The target is a PqqD family protein from Bacteroidales, and the sequence used here may be just one domain of it. The site spans a strand region, a long loop and neighbouring helices, and the binder is a nanobody (VHH) of 116 residues.

Target sequence: MRKRQGFVLRSVCGEQFLIAEGEENIDFGNLVSMNESSVFLWNSIADGQEFTVDTLVDTLLSEYDVPYDKAREDAEDLCNDMLRGGVIVE

Starting nanobody: EVQLVESGGGLVQAGGSLRLFCAASGFDSDYIIMAWLRQAPGKRREWVALIFSNGGIEYADSVKDRFTISRDNAKNTVSLQMNSLKPEDTAIYFCARLKYHGRALWGQGTQVTVSS

Nothing here was measured at the bench: structures and binding outcomes alike are computed predictions. Numbering runs sequentially along each chain, with no antibody scheme. Edits are always in the binder, and each variant is compared with its parent, the best design up to that point.

In the starting model, the binder's CDR2 lies against target V12, C13, E15 and F17, in and around the strands. Residues from CDR1, CDR3 and the framework gather around F28 in the target's loop. CDR3 then runs past target S33, M34 and N35 to the helical residues S38, L78, D81 and R84.

The predicted binding outcome for I32M is a loss. In the parent, this CDR1 isoleucine rests against target E15, while the methionine variant cannot be placed reliably on the target. A longer, more flexible side chain may fit this spot less well than a compact, branched one.

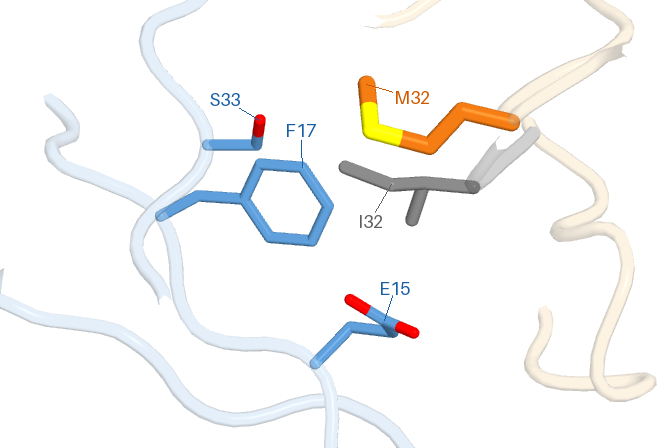
I32M near target E15, F17 and S33, with the old side chain in gray, the new one in orange and target residues in blue. The close-ups each come from a single predicted structure, whose polar contacts are dashed; the text follows the consensus of the predictions, so the two can differ.

Should R103P be made, recognition of the target is expected to stay about the same. The CDR3 arginine leans on target R84, and proline does so too, which suggests that this contact needs neither length nor charge. The parent keeps its arginine.

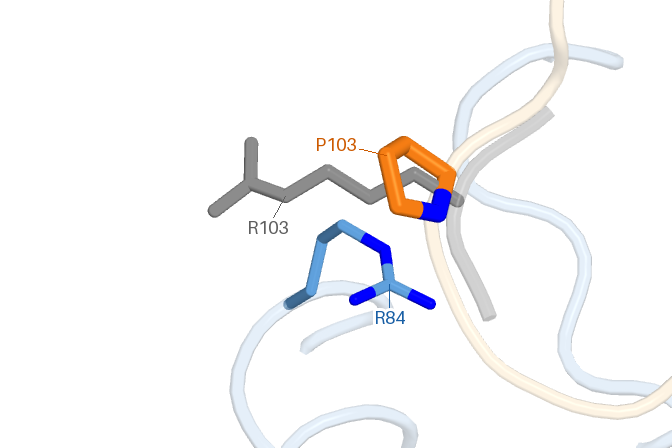
R103P beside target R84.

For A35L, the computed call is worse. This CDR1 alanine touches the ring of target F28, and with leucine the model finds no dependable binding arrangement. Several binder side chains already share that ring, so there may be little room for a larger one here.

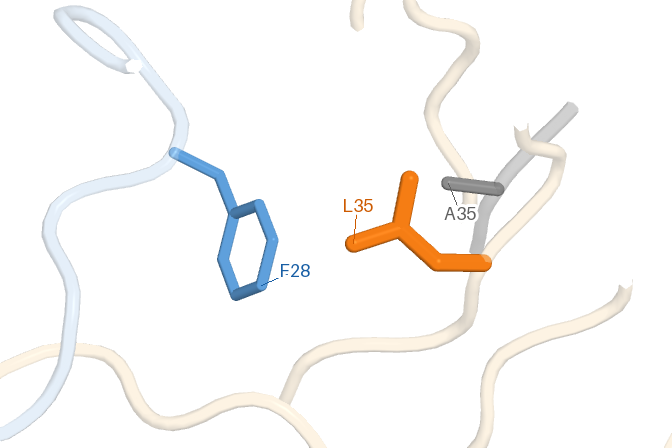
A35L beside target F28.

Y100A is flagged for a predicted loss of affinity. The CDR3 tyrosine hydrogen-bonds to target E15 and lies along target S33, M34 and N35, bridging strand and loop. Alanine has neither the reach nor a polar tip, which plausibly explains why the variant's placement becomes uncertain.

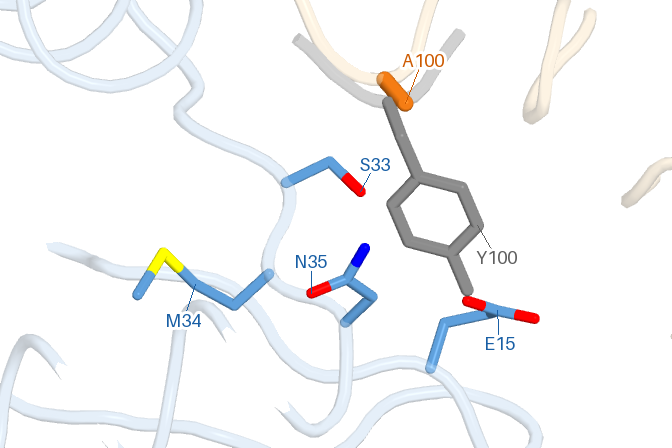
Y100A with target E15, S33, M34 and N35.

Compared with the parent, the binder carrying R97D shows lower predicted affinity. This CDR3 arginine only grazes target F28, yet the aspartate variant has no trustworthy docked position. Direct contacts don't explain that, though reversing the charge might disturb the shape of CDR3.

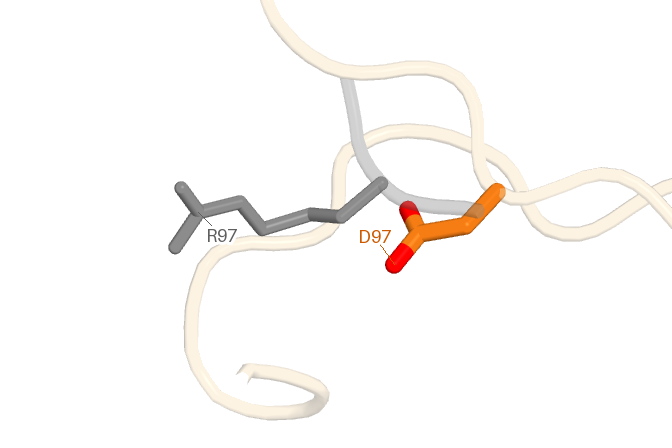
R97D, with no target residue close enough to be drawn.

The modelled outcome for H101W is a loss. The CDR3 histidine hydrogen-bonds to target S38 and sits against target D77 and L78, whereas the tryptophan variant doesn't settle convincingly. The larger ring may be too bulky beside the helices, or unable to reproduce the bond to the serine.

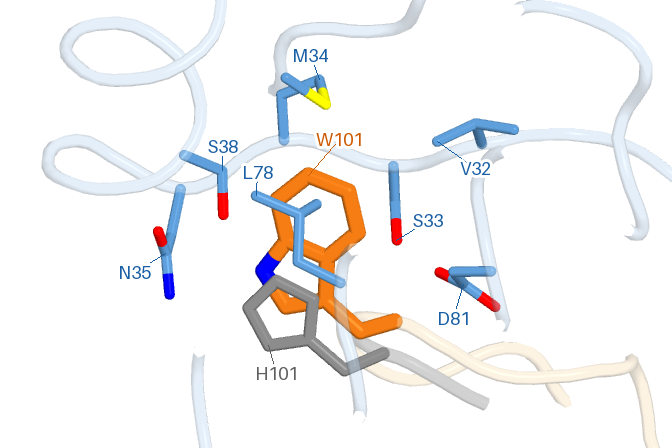
H101W laid onto the parent's pose, with target S33, M34, S38, L78 and D81 among the residues drawn.

With I32F, recognition is predicted to deteriorate. An aromatic ring replaces the isoleucine beside target E15, and the binding geometry becomes doubtful. Taken with the methionine result, this suggests that binder position 32 has little use for a longer or bulkier side chain.

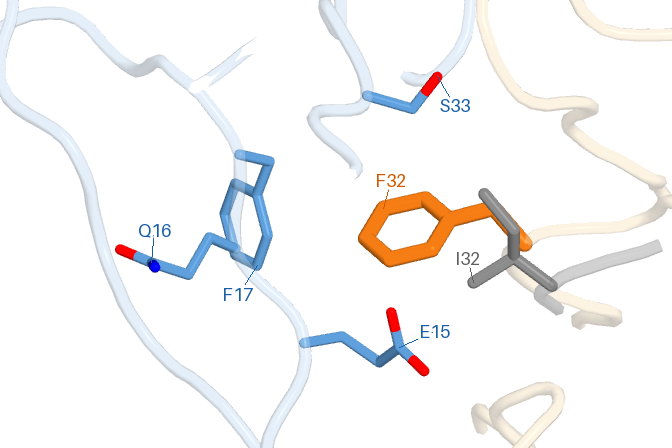
I32F near target E15, Q16, F17 and S33.

The computed call on E58K is better. The CDR2 glutamate touches target V12 and C13, while lysine keeps only V12, and binder H101 also loses its contact with target L78. The contacts don't account for the gain. A positive charge may suit this rather acidic target, but no new salt bridge appears. E58K is carried into the new parent.

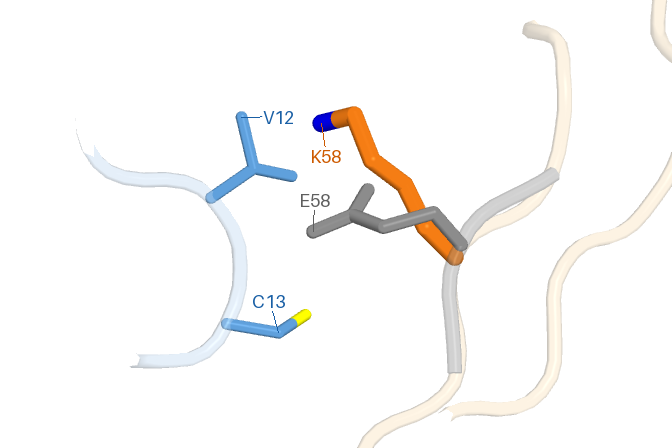
E58K beside target V12 and C13.

A35L/N54Y/G56I/I57V is flagged for a large predicted loss of affinity. In the parent, binder A35 touches target F28, binder N54 hydrogen-bonds to the backbone of target C13, and CDR2 neighbours G56 and I57 just brush that cysteine. The variant yields no reliable complex. A35L was already unfavorable alone, and the added bulk in CDR2 may compound it, but the blame can't be divided.

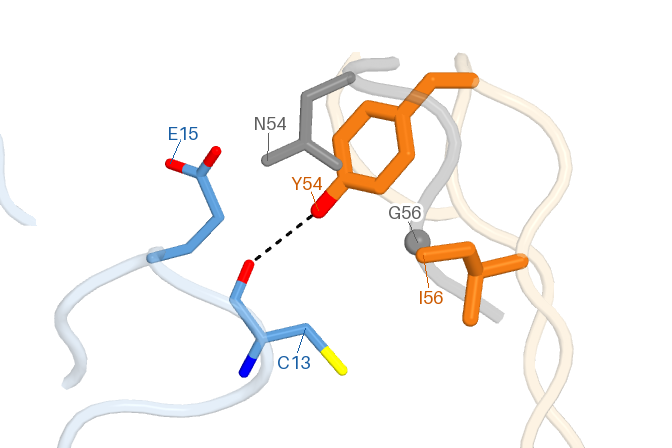
The N54Y and G56I edits near target C13 and E15.

Relative to the parent, the binder carrying L50M shows essentially no change in predicted affinity. The CDR2 leucine touches target F28, while methionine reaches target I26 instead, and binder Y100 loses a backbone hydrogen bond to target S33. Trading one hydrophobic contact for another seems to come out about even, and leucine stays.

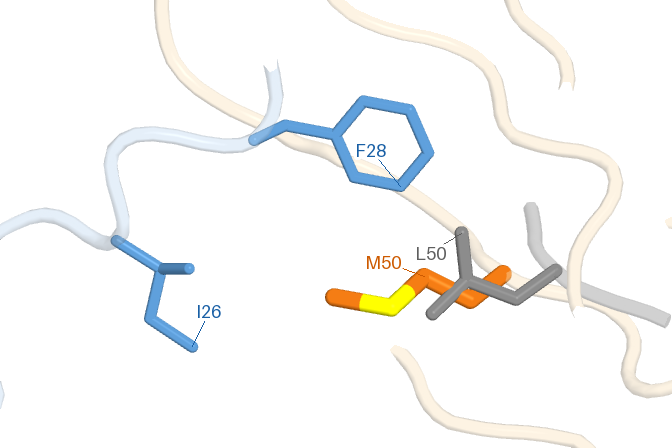
L50M with target I26 and F28.

The predicted outcome for I32Q/F52Y/N54Y/L98V is a heavy loss. These edits alter binder I32 at target E15, F52 across the target's strand region, N54 at the backbone of target C13, and L98 against target F28 and L31. No credible docking remains. Adding polar groups to hydrophobic contacts while shortening the leucine could be costly, though no single edit is isolated.

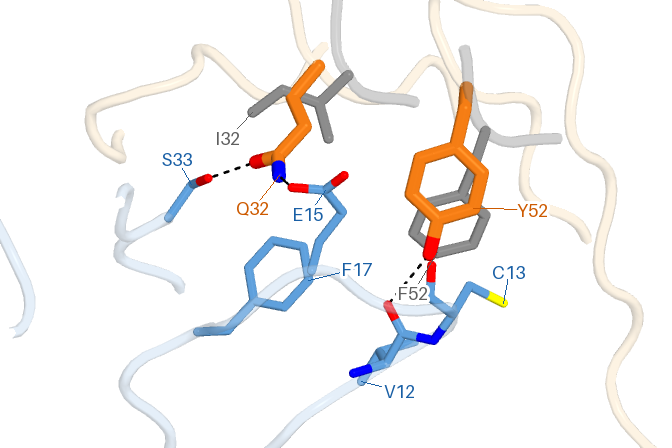
The F52Y and I32Q edits with target V12, C13, E15, F17 and S33.

Should I33L be made, recognition is expected to continue much as before. The CDR1 isoleucine touches both target F17 and F28, but leucine keeps only F28, and binder L98 and A104 come away from that ring. Either isomer seems acceptable in these surroundings despite the lost contacts, and the parent is unchanged.

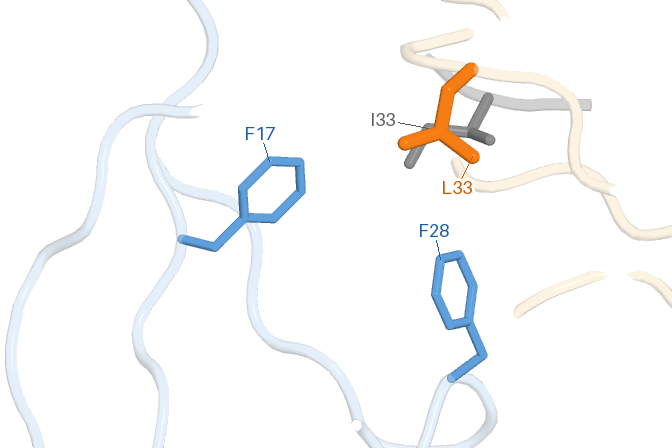
I33L with target F17 and F28.

For F52M, the computed call is much worse. The CDR2 phenylalanine covers target V12, C13, E15 and F17, and the methionine variant cannot be positioned with any certainty. Methionine is hydrophobic too, so the likely difference is shape: a flat, rigid ring can cover this surface in a way a flexible chain may not.

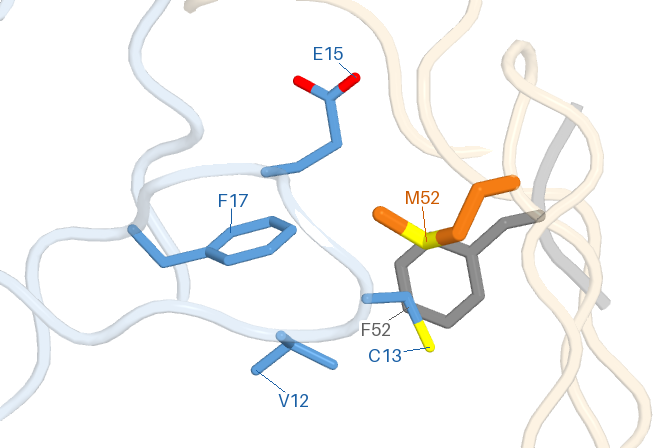
F52M with target V12, C13, E15 and F17.

I32V/I33L/A96L/R103P is flagged for a predicted gain in affinity. Binder V32 keeps the contact with target E15 and adds F17 and S33, while binder L33 now touches target F17 without F28. In CDR3, L96 retains target F28 and P103 retains target R84.

The surroundings shift as well. Binder L98 moves from target F28 to F17, and framework residues W47 and R44 meet target F28 and N25, respectively. Binder A35 leaves F28, and Y100 loses its backbone bond to target S33. I33L and R103P were each neutral alone, so the gain may come from the other edits or from a joint repacking around the target's phenylalanines. All four are carried forward.

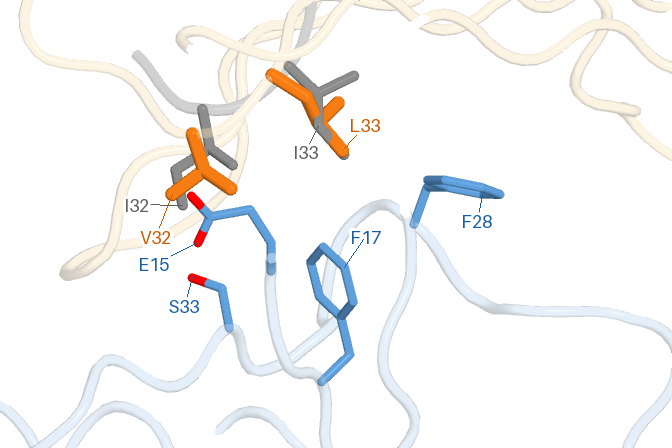
The I32V and I33L edits with target E15, F17, F28 and S33.

Against this new parent, the binder carrying the reversion L33I shows a loss of predicted affinity. Isoleucine touches target F28 as well as F17, but binder L98 loses its contact with F17. Since the isomers were interchangeable earlier, leucine's advantage appears to depend on the edits that arrived with it.

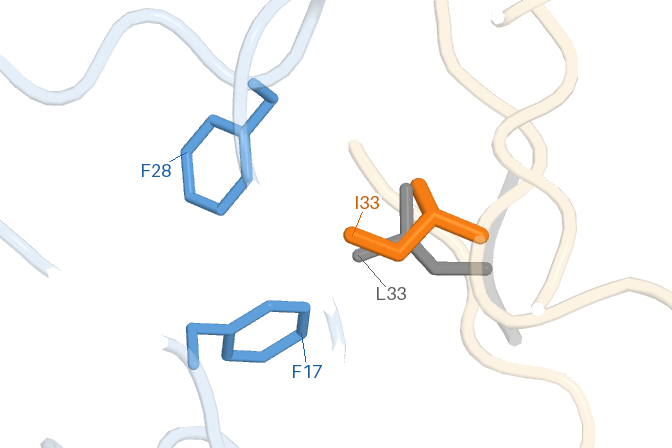
L33I with target F17 and F28.

The modelled outcome for L33I/F52A/N54H/Y100R is a loss. Binder I33 still touches target F17, but A52 only skims target C13, and H54 gives up the backbone bond to C13 for a glancing contact with target E15. Binder R100 forms a salt bridge with E15 while abandoning the tyrosine's contacts along target S33, M34 and N35.

Elsewhere, binder L50 gains target C13 as K58 loses V12 and C13, and a backbone bond from binder R45 to target N25 replaces the R44 contact. The new interactions apparently don't repay the lost aromatic coverage, although L33I was also costly by itself.

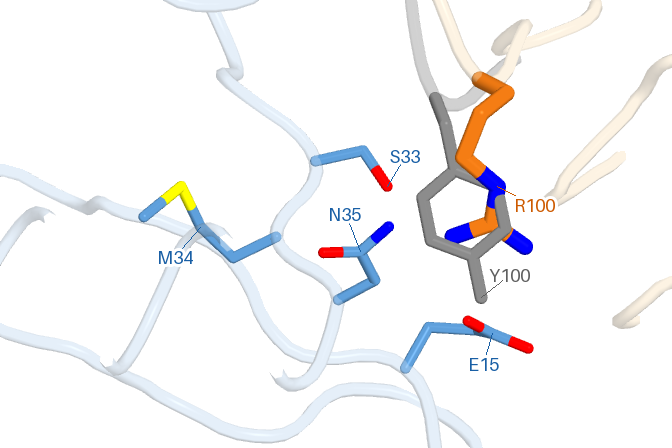
The Y100R edit with target E15, S33, M34 and N35.

With A104L, recognition is predicted to deteriorate sharply. In the parent, this CDR3 alanine sits against target G29, and the leucine variant has no well-defined place on the target. A contact with glycine means a close approach to the backbone, which probably leaves no space for a larger side chain.

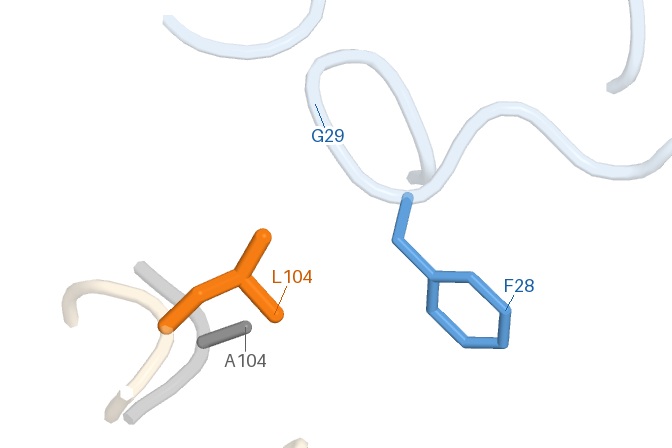
A104L beside target F28 and G29.

The computed call on G102K is better. The CDR3 glycine makes backbone hydrogen bonds to target D81 and R84, whereas lysine lies against D81 and forms a salt bridge with it. That pairing plausibly outweighs having the like charge of target R84 nearby.

Binder L33, L98 and Y100 also gain contacts with target F28, S33 and E15, respectively. Binder K58 leaves target C13, H101 leaves target D77, and K99 loses its backbone bond to target S33. G102K is kept.

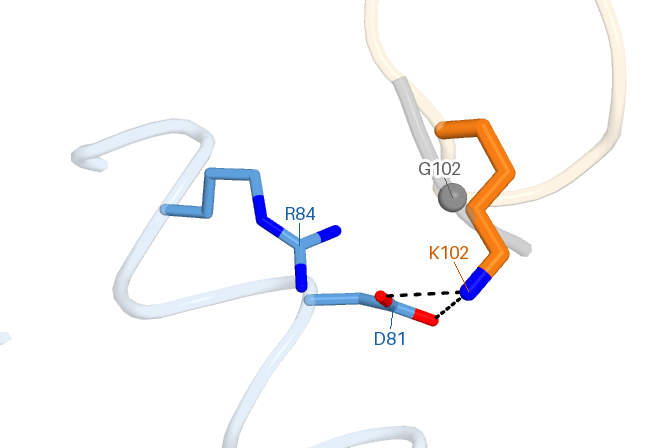
G102K with target D81 and R84.

The best design overall carries I32V/I33L/E58K/A96L/G102K/R103P. It is predicted to bind far better than the starting nanobody, and its interface is modelled with confidence.

Final sequence: EVQLVESGGGLVQAGGSLRLFCAASGFDSDYVLMAWLRQAPGKRREWVALIFSNGGIKYADSVKDRFTISRDNAKNTVSLQMNSLKPEDTAIYFCLRLKYHKPALWGQGTQVTVSS

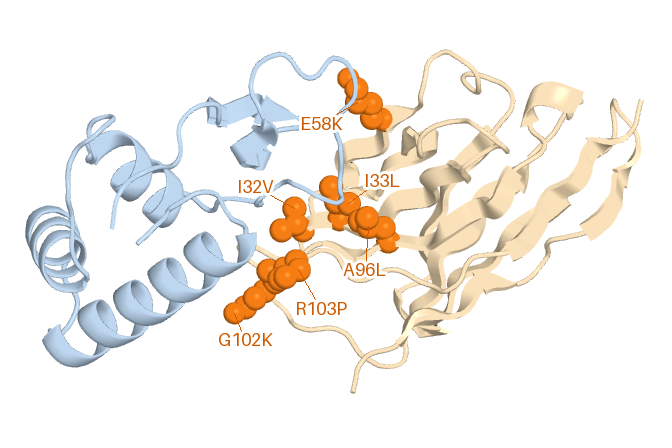
The whole final complex, with the target in pale blue, the binder in pale orange and the side chains that differ from the start as orange spheres.

For this target, the predictions favor well-fitted hydrophobic side chains around its F17 and F28. Binder L33 touches both rings, L98 covers F17, and L37, W47, L50 and L96 surround F28. They also favor aromatic residues at binder 52 and 100: phenylalanine across the target's strand region, and tyrosine to hydrogen-bond to target E15 while lying along S33, M34 and N35. Binder N54 supplies a hydrogen bond to the backbone of target C13, though it was never changed alone.

At the target's helices, the models prefer binder H101 for its hydrogen bond to S38 and lysine at binder 102 to pair with D81. Binder 103 accepts either proline or arginine. Lysine is preferred to glutamate at binder 58, for reasons the contacts leave open.

The predictions argue against extra bulk at binder 32, 35, 101 and 104, so a compact, branched residue suits 32 and alanine suits 35 and 104. They also disfavor aspartate at binder 97 and removing the rings at 52 or 100. Finally, judge each hydrophobic swap together with its neighbours, since the preference for leucine at binder 33 emerges only after other positions change.